# Substitutions in an antibody Fv modelled against an SCP2 domain protein

The target was an SCP2 sterol-binding domain-containing protein from Bacillales.

Target sequence: MSVREEFQNLIEKVKANPEHIDGMECVYQFDVSGEDEGTYVIELSEGNITYNEGEVDNPSCTIQLSSKNLIKLMHGNLNATTAFMMGKLKVKGNLSLAMKLEATLKKYQ

Starting Fv, with VH and VL each numbered sequentially: VH: EVQLVESGAEVKKPGSSVKVSCKASGDTSDVYIYSWVRQAPGQGLEWMGGILVFFDTTNYAQKFQGRVTITADESTSTAYMELSSLRSEDTAVYYCARIEFHDSEDFSHPNITEVWGQGTTVTVSS VL: QSALTQPASVSGSLGQSVTISCTGSSSNSIRGIVVSWYQQHPGKAPNLMIYDTNRSSGVSNRFSGSKSGNTASLTISGLQAEDEADYYCSSLQPALDWVFGGGTKLTVL

In silico complex, binder last:
């Protein structure tokens, strides 16, 4: 399944059950390397999820990782703190929001 | 700044258990790890396990799986390491370490601060 | 004993430079993984000096870290008497093990 298809599946899950993003006001940018290389953006605001491709000005955090690790993260199969310490995941901006993303994604599994 | 104080030295008999505490004080971040590392006399550092308090997730070194239990009590800012079925080879200094992760302005590296306790000497003698 | 290989000892004269190596194994590769360096004086807890290639807060610029392939290096320039200590490298491995090198005793002549 492609990175874009994984994001579309996440969007559908969140729209079907927005309670797990309640109170979240943030913009995640993903700089993905490897297969399906590109920049992907998710905005969470007022119980809604918005998806765009391409860079955004001043995201809450920017996460750099491989497509394989992004898919693992989205499926709840990547420990974000461990990946960060190993250097397999890099973060600019709000680190707590990047780590909180793992917990939120697990709720949609 | 964060400071860590470990519980006092212990003398134990083989087959018993020891529980070492590690109390944190000072400023803290939202994302941090407690890690337990021991050092036998004249030997190097050996990781035992750790806990990521943000997710309440523990990981143990394979060598200690089944004998070590690591917990944290956020209300008292205290981490614990319990090692059971003690043997003479478990004689060592037991360190706790706390790794705090802070926001980053660029990708060069995250700001981290790492603090170590003073160490707790555990002597296992027959 | 250790998952990462370091020389047992190195020595250097006051004012000179030394380099301490840290090499992964086939089962504990450090290729593409963050490596940290610790200094330990006798009777004291270890002190984080280098995280990846960056100095920890308050660490002298005489200490620098680098990595190439499966080998990381700690270089100490302008050796001083207080640099005499044990030095350990470490990494968080993919099996979620935090491993240490066997340690290197630095003697300042």
């Amino acid at each position: 399944m492609s990175v874009r298809e994984e994001f579309q599946n996440l969007i559908e899950k969140v729209k079907a059950n927005p309670e797990h993003i309640d109170g979240m006001e943030c913009v995640y940018q993903f700089d993905v390397s490897g297969e399906d290389e590109g920049t992907y953006v998710i905005e969470l605001s007022e119980g809604n999820i918005t998806y765009n491709e391409g860079e955004v000005d001043n995201p809450s955090c920017t996460i750099q990782l491989s497509s394989k690790n992004l898919i693992k993260l989205m499926h709840g199969n990547l420990n974000a703190t461990t990946a960060f310490m190993m250097g397999k995941l890099k973060v600019k901006g709000n680190l707590s929001l990047a780590m909180k993303l793992e917990a939120t994604l697990k709720k949609y599994q | 700044e964060v400071q860590l104080v470990e519980s006092g030295a212990e003398v134990k008999k083989p087959g018993s258990s020891v529980k070492v505490s590690c109390k944190a004080s000072g400023d803290t971040s939202d994302v941090y790890i407690y890690s337990w590392v021991r050092q036998a006399p004249g030997q190097g550092l050996e990781w035992m396990g750790g806990i990521l308090v943000f997710f309440d997730t523990t990981n143990y070194a394979q060598k200690f799986q089944g004998r070590v239990t690591i917990t944290a009590d956020e209300s008292t800012s205290t981490a614990y390491m319990e090692l059971s079925s003690l043997r003479s080879e478990d004689t060592a200094v037991y360190y706790c370490a706390r790794i705090e992760f802070h926001d980053s302005e660029d990708f060069s590296h995250p700001n981290i601060t790492e603090v170590w306790g003073q160490g707790t000497t555990v002597t296992v003698s027959s | 004993q250790s998952a990462l290989t370091q020389p047992a000892s190195v020595s250097g004269s006051l004012g000179q430079s030394v380099t301490i190596s840290c090499t992964g194994s086939s089962s504990n590769s450090i290729r593409g993984i963050v490596v940290s360096w610790y200094q330990q004086h006798p009777g004291k807890a270890p002190n984080l000096m280098i995280y990846d290639t960056n100095r920890s807060s308050g660490v002298s610029n005489r200490f620098s870290g680098s990595k190439s392939g499966n080998t990381a290096s700690l270089t100490i320039s302008g050796l001083q008497a207080e640099d005499e200590a044990d030095y350990y490298c470490s990494s968080l491995q993919p099996a979620l093990d935090w491993v240490f090198g066997g340690g290197t005793k630095l003697t300042v002549l």

All structures and binding outcomes described here were predicted by computation, not measured.

## VH D103S + VL I33K

In this variant, predicted binding was much stronger than in the starting Fv. In CDR-H3, VH Asp103 had contacted target Gly93 and Asn94 and hydrogen-bonded to the Leu95 backbone. Serine instead lay against target Val91 and Lys92 and bonded to the Gly93 backbone, while VH Ser104 gained a backbone hydrogen bond with target Val91. VL Lys33 largely lost the isoleucine's contact with target Met86. A small, neutral side chain may have helped CDR-H3 settle along the target strand, although neither substitution was tested alone. This variant became the parent sequence.

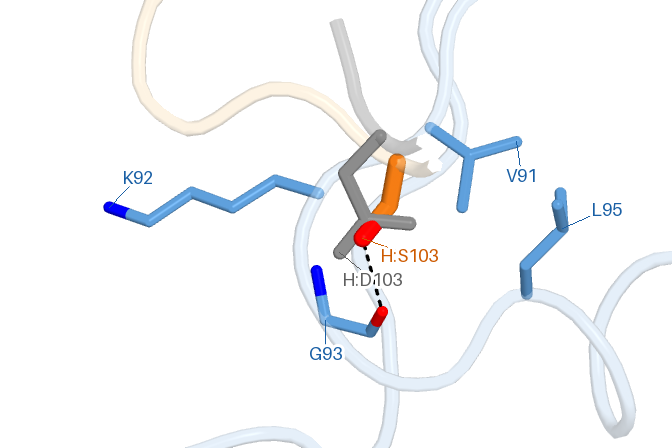
VH D103S near target Val91, Lys92, Gly93 and Leu95, with the old binder laid onto the new pose, the old side chain gray, the new one orange and target residues blue. In every panel, a dashed line is a polar contact in that particular model; some don't hold up in repeat predictions, and the text doesn't count them.

## VH F101S + VL Y51W

Computationally, the binder carrying this pair bound far less favorably than the parent sequence. VH Phe101 had rested against target Thr81, Phe84 and Met85, and the framework residue VL Tyr51 had hydrogen-bonded to the target Met85 backbone. The variant could not be placed reliably, so lost hydrophobic contact and crowding by tryptophan remained only possible causes.

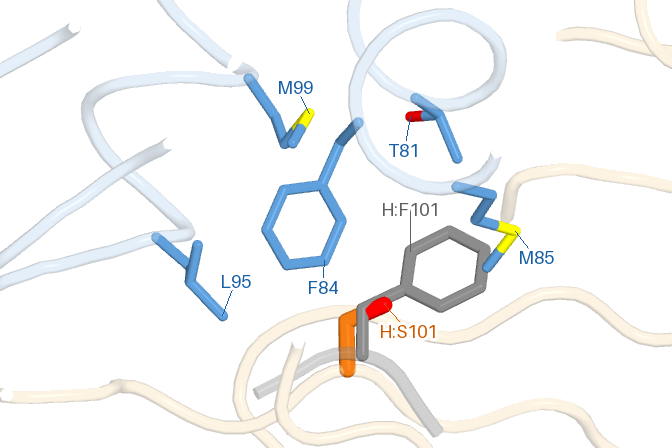
VH F101S with target Thr81, Phe84, Met85, Leu95 and Met99.

## VH D30F + VH S103F

Following these substitutions, predicted binding was sharply reduced. VH Asp30 had only grazed target Ser96, whereas VH Ser103 had fitted closely against target Val91 to Gly93. No dependable complex emerged, but a phenyl ring could not have supplied the serine's side-chain hydrogen bond and may have been too large.

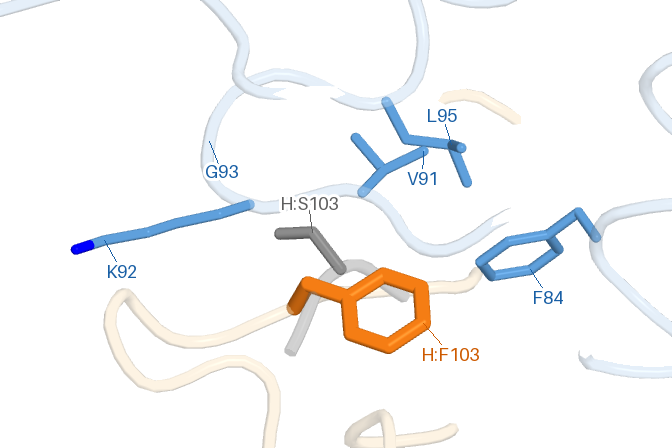
VH S103F with target Phe84, Val91, Lys92, Gly93 and Leu95.

## VH V31T + VL V34L

On this prediction, the pair made binding weaker. VH Val31 had touched target Leu95 and Met99, but the more polar threonine kept only Leu95, perhaps suiting that hydrophobic patch less well. VL Leu34 preserved the valine's contacts with target Met85 and Met86. VH Ser103 and Ser104 also lost their interactions with target Val91.

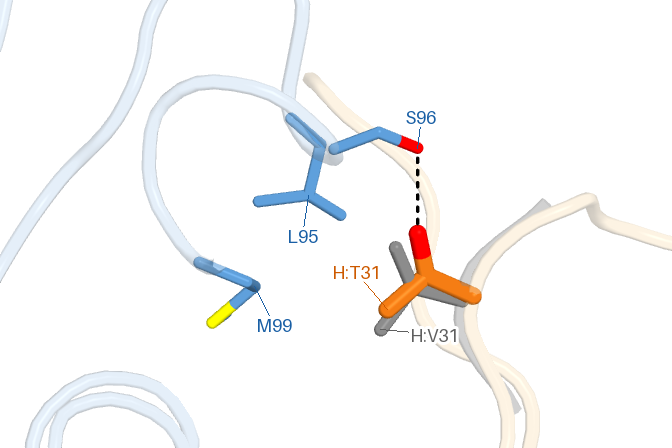
VH V31T beside target Leu95, Ser96 and Met99.

## VH S103V + VH F107W

For this variant, the computed strength of binding shrank greatly. VH Trp107 retained the phenylalanine's contacts with target Thr62, Gln64 and Lys90 to Lys92. VH Val103 touched target Val91 and Leu95 but lacked the hydrogen bond to Gly93, and the bond between VH Ser104 and target Val91 disappeared too. This suggested a poorer fit along the strand, though a cost from tryptophan could not be excluded.

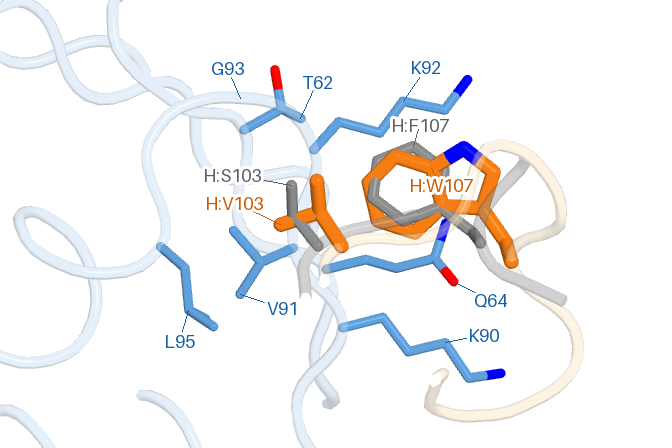
VH S103V + VH F107W with target Thr62, Gln64, Lys90 to Gly93 and Leu95.

## VH F54W + VH S103H

This pair was predicted to impair binding severely. In CDR-H2, VH Trp54 kept the phenylalanine's contacts with target Ser96 and Lys100 but lost Met99. VH His103 still bonded to target Gly93 yet no longer lay against Val91 and Lys92, and VH Ser104 and Phe107 lost their backbone hydrogen bonds to that strand. Preserving the bond to target Gly93 was apparently not enough.

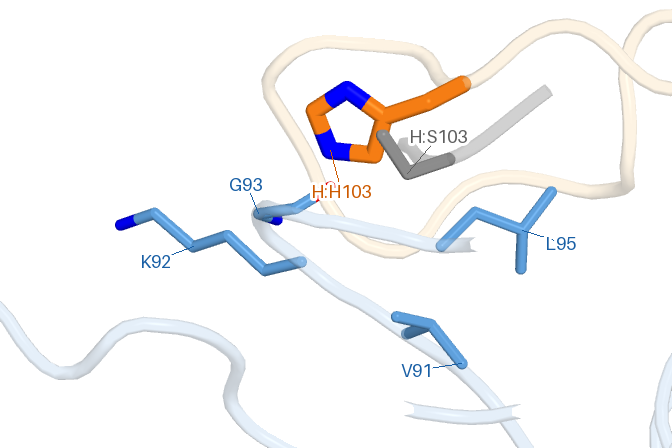
VH S103H beside target Val91, Lys92, Gly93 and Leu95.

## VL G32D + VL V34A

In this variant, modelled binding was about as strong as in the parent sequence, which was retained. VL Asp32, like the glycine, stayed at the fringe near target Met86. VL Ala34 gave up most of the valine's contact with target Met85 and Met86. New interactions of VL Pro94 and Leu96 with target Thr82 may have compensated.

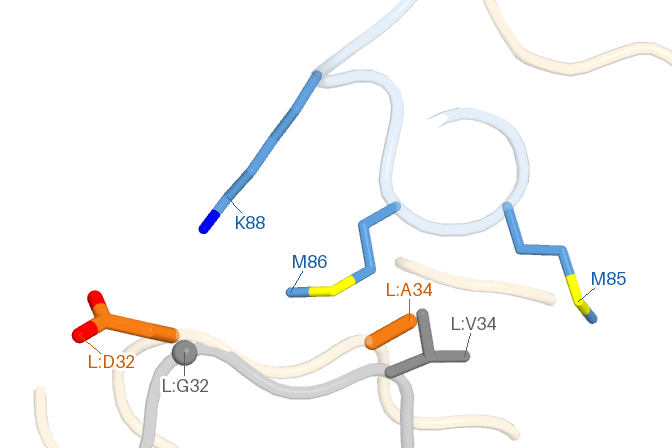
VL G32D + VL V34A near target Met85, Met86 and Lys88.

## VL G32Y

Computationally, the binder carrying VL G32Y bound less favorably than the parent sequence. Tyrosine, like glycine, scarcely reached target Met86, so its bulk added little interface. VL Val34 lost contact with target Met85, while VL Leu96 gained contact with target Thr82. These shifts did not clearly explain the decline.

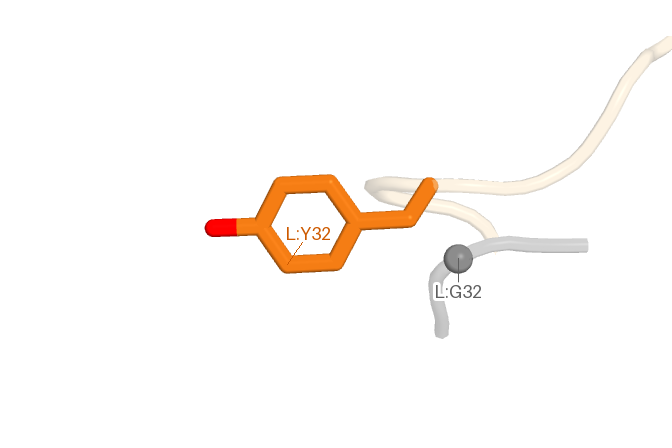
VL G32Y, with no target residue close enough to be drawn.

## VH F55Y + VH F107G

Following this step, predicted binding was reduced. VH Tyr55 exchanged the phenylalanine's contact with target Lys100 for Glu102, and hydrogen-bonded to both Glu102 and the Met99 backbone. Glycine at VH 107 removed the ring that had spanned target Thr62, Gln64 and Lys90 to Lys92. Losing that broad contact plausibly outweighed the new polar bonds.

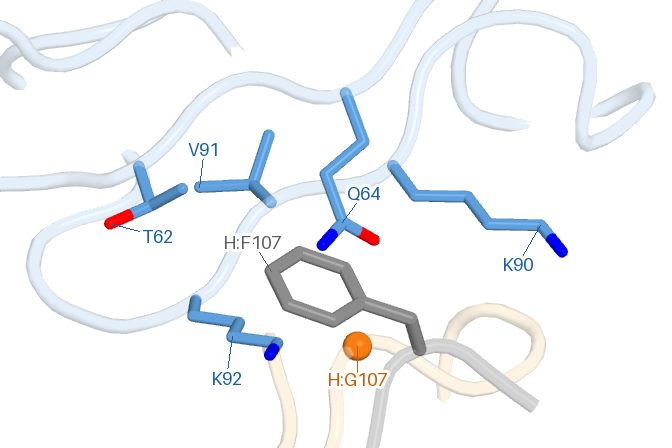
VH F107G with target Thr62, Gln64 and Lys90 to Lys92.

## VH S103G + VH P110G

On this prediction, the two glycines made binding weaker. VH Gly103 lost the serine's hydrogen bond and only brushed target Gly93 and Leu95. VH Pro110 had lain against target Phe84, Met85 and Gly87, whereas glycine made no lasting contact. Greater flexibility may also have made CDR-H3 costlier to order.

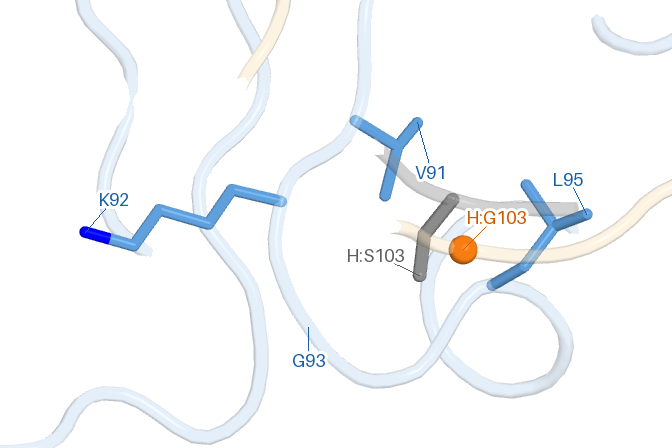
VH S103G near target Val91, Lys92, Gly93 and Leu95.

## VL Y51M

VL Y51M was predicted to make little difference to binding and was not carried forward. Methionine kept the contact with target Met85 but not the tyrosine's hydrogen bond to its backbone, and VL Asp52 gained contact with target Met86. That hydrogen bond therefore appeared replaceable.

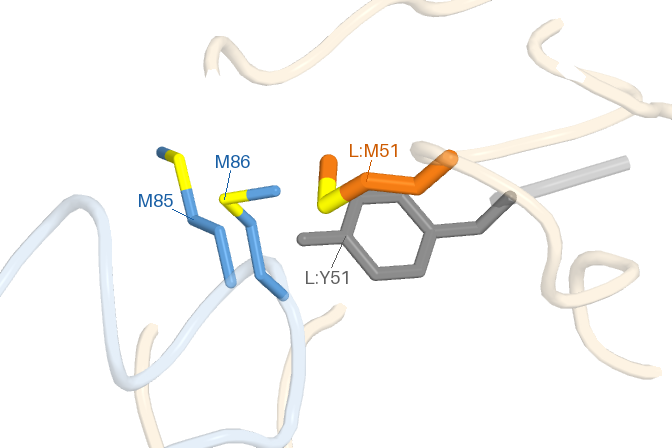
VL Y51M beside target Met85 and Met86.

## VH F101L

In the VH F101L variant, predicted binding was much stronger than in the parent sequence. Leucine kept the contacts with target Phe84 and Met85 but released Thr81, which VH Leu52 took up. The VL Pro94 backbone gained a hydrogen bond to target Thr82, although VL Val34 and Tyr51 lost packing against target Met85. A smaller, still hydrophobic side chain may have let the neighboring loops seat better. This variant became the parent sequence.

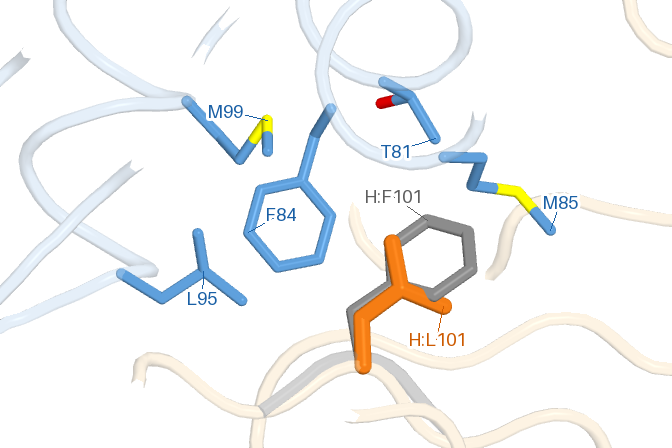
VH F101L with target Thr81, Phe84, Met85, Leu95 and Met99.

## VH F54D + VH H102I

Computationally, this variant bound far less favorably than the parent sequence. VH Phe54 had covered target Ser96 and Met99, whereas aspartate made only marginal contact with Ser96. VH Val31 also lost target Met99. VH Ile102, like the histidine, merely skirted target Phe84 and Leu95. Replacing a ring with a charge beside methionine seemed the likelier cause.

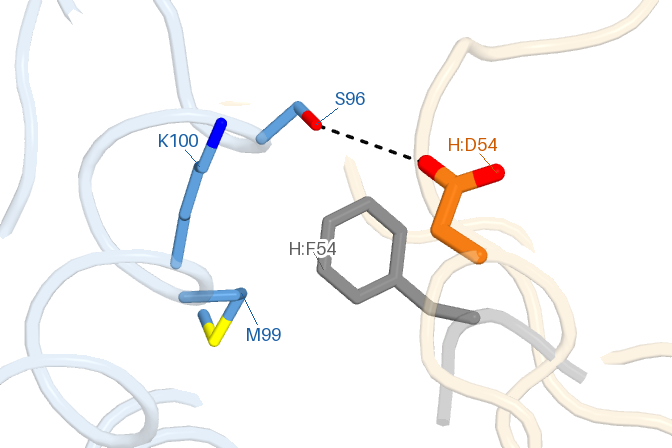
VH F54D near target Ser96, Met99 and Lys100.

## VH S104M + VL L92W

Following this pair, modelled binding was greatly reduced. VH Met104 added contacts with target Phe84, Val91 and Lys92, but its backbone hydrogen bond moved from target Val91 to Gly93. VH Ser103 lost contact with target Val91, as did VH Pro110 with target Phe84. VL Trp92 kept the leucine's contact with target Met85 but not Met86. Either larger side chain may have disturbed an already close fit.

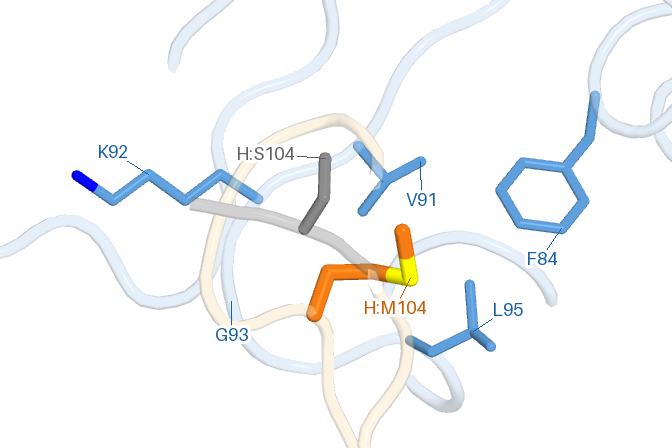
VH S104M with target Phe84, Val91, Lys92, Gly93 and Leu95.

## VH H102I + VH S108T

On this prediction, the pair left binding essentially unchanged, and the parent sequence was retained. Before and after, VH 102 was only marginally in contact with target Phe84 and Leu95, as was VH 108 with target Lys90. The tolerance of H102I here pointed to F54D as the main liability in the earlier pairing.

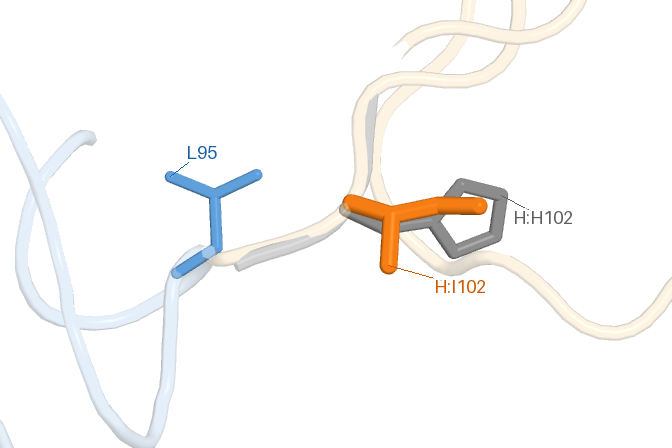
VH H102I near target Leu95.

## VL P94D + VL W98Y

For this variant, the predicted strength of binding grew. In CDR-L3, VL Asp94 lay against target Thr82, and the proline's backbone hydrogen bond to that residue passed to VL Ala95, which also gained contact with target Thr81. VL Tyr98 lost most of the tryptophan's contact with target Met85. The loop may have fitted the two threonines better, but the substitutions were not separated. Both were kept.

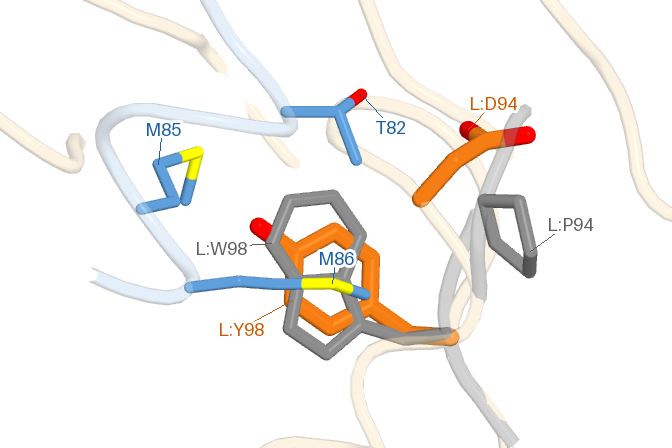
VL P94D + VL W98Y with target Thr82, Met85 and Met86.

## VH F101L + VH D103S + VL I33K + VL P94D + VL W98Y

The best design carried these five substitutions and was predicted to bind far more strongly than the starting Fv.

Final sequence: VH: EVQLVESGAEVKKPGSSVKVSCKASGDTSDVYIYSWVRQAPGQGLEWMGGILVFFDTTNYAQKFQGRVTITADESTSTAYMELSSLRSEDTAVYYCARIELHSSEDFSHPNITEVWGQGTTVTVSS VL: QSALTQPASVSGSLGQSVTISCTGSSSNSIRGKVVSWYQQHPGKAPNLMIYDTNRSSGVSNRFSGSKSGNTASLTISGLQAEDEADYYCSSLQDALDYVFGGGTKLTVL

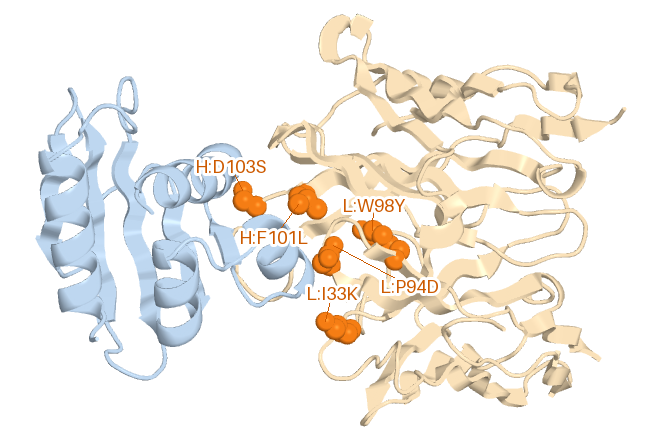
The final complex, with the target pale blue, the binder pale orange and side chains that differ from the start as orange spheres.

The predictions favored a binder that combined hydrophobic cover of the target's helices with backbone hydrogen bonds along target Lys90 to Gly93. Against target Phe84 and Met85, leucine at VH 101 was the clearest individual preference, with VH Pro110 and VL Leu92 alongside. The strand appeared to suit small, neutral serines at VH 103 and 104 and a phenylalanine ring at VH 107. VH Val31, Phe54 and Phe55 supplied nonpolar surface around target Met99, while VL Asp94 and Ala95 met target Thr82.

The predictions disfavored variants with larger side chains or glycine at VH 103, glycine at VH 107 or 110, polar or charged replacements at VH 31, 54 or 101, or added bulk at VH 104 and VL 92, although all of these were tested in pairs. Tyrosine at VL 32 was unfavorable on its own. Overall, close fit and preserved backbone hydrogen bonds appeared to count for more than added side-chain bulk.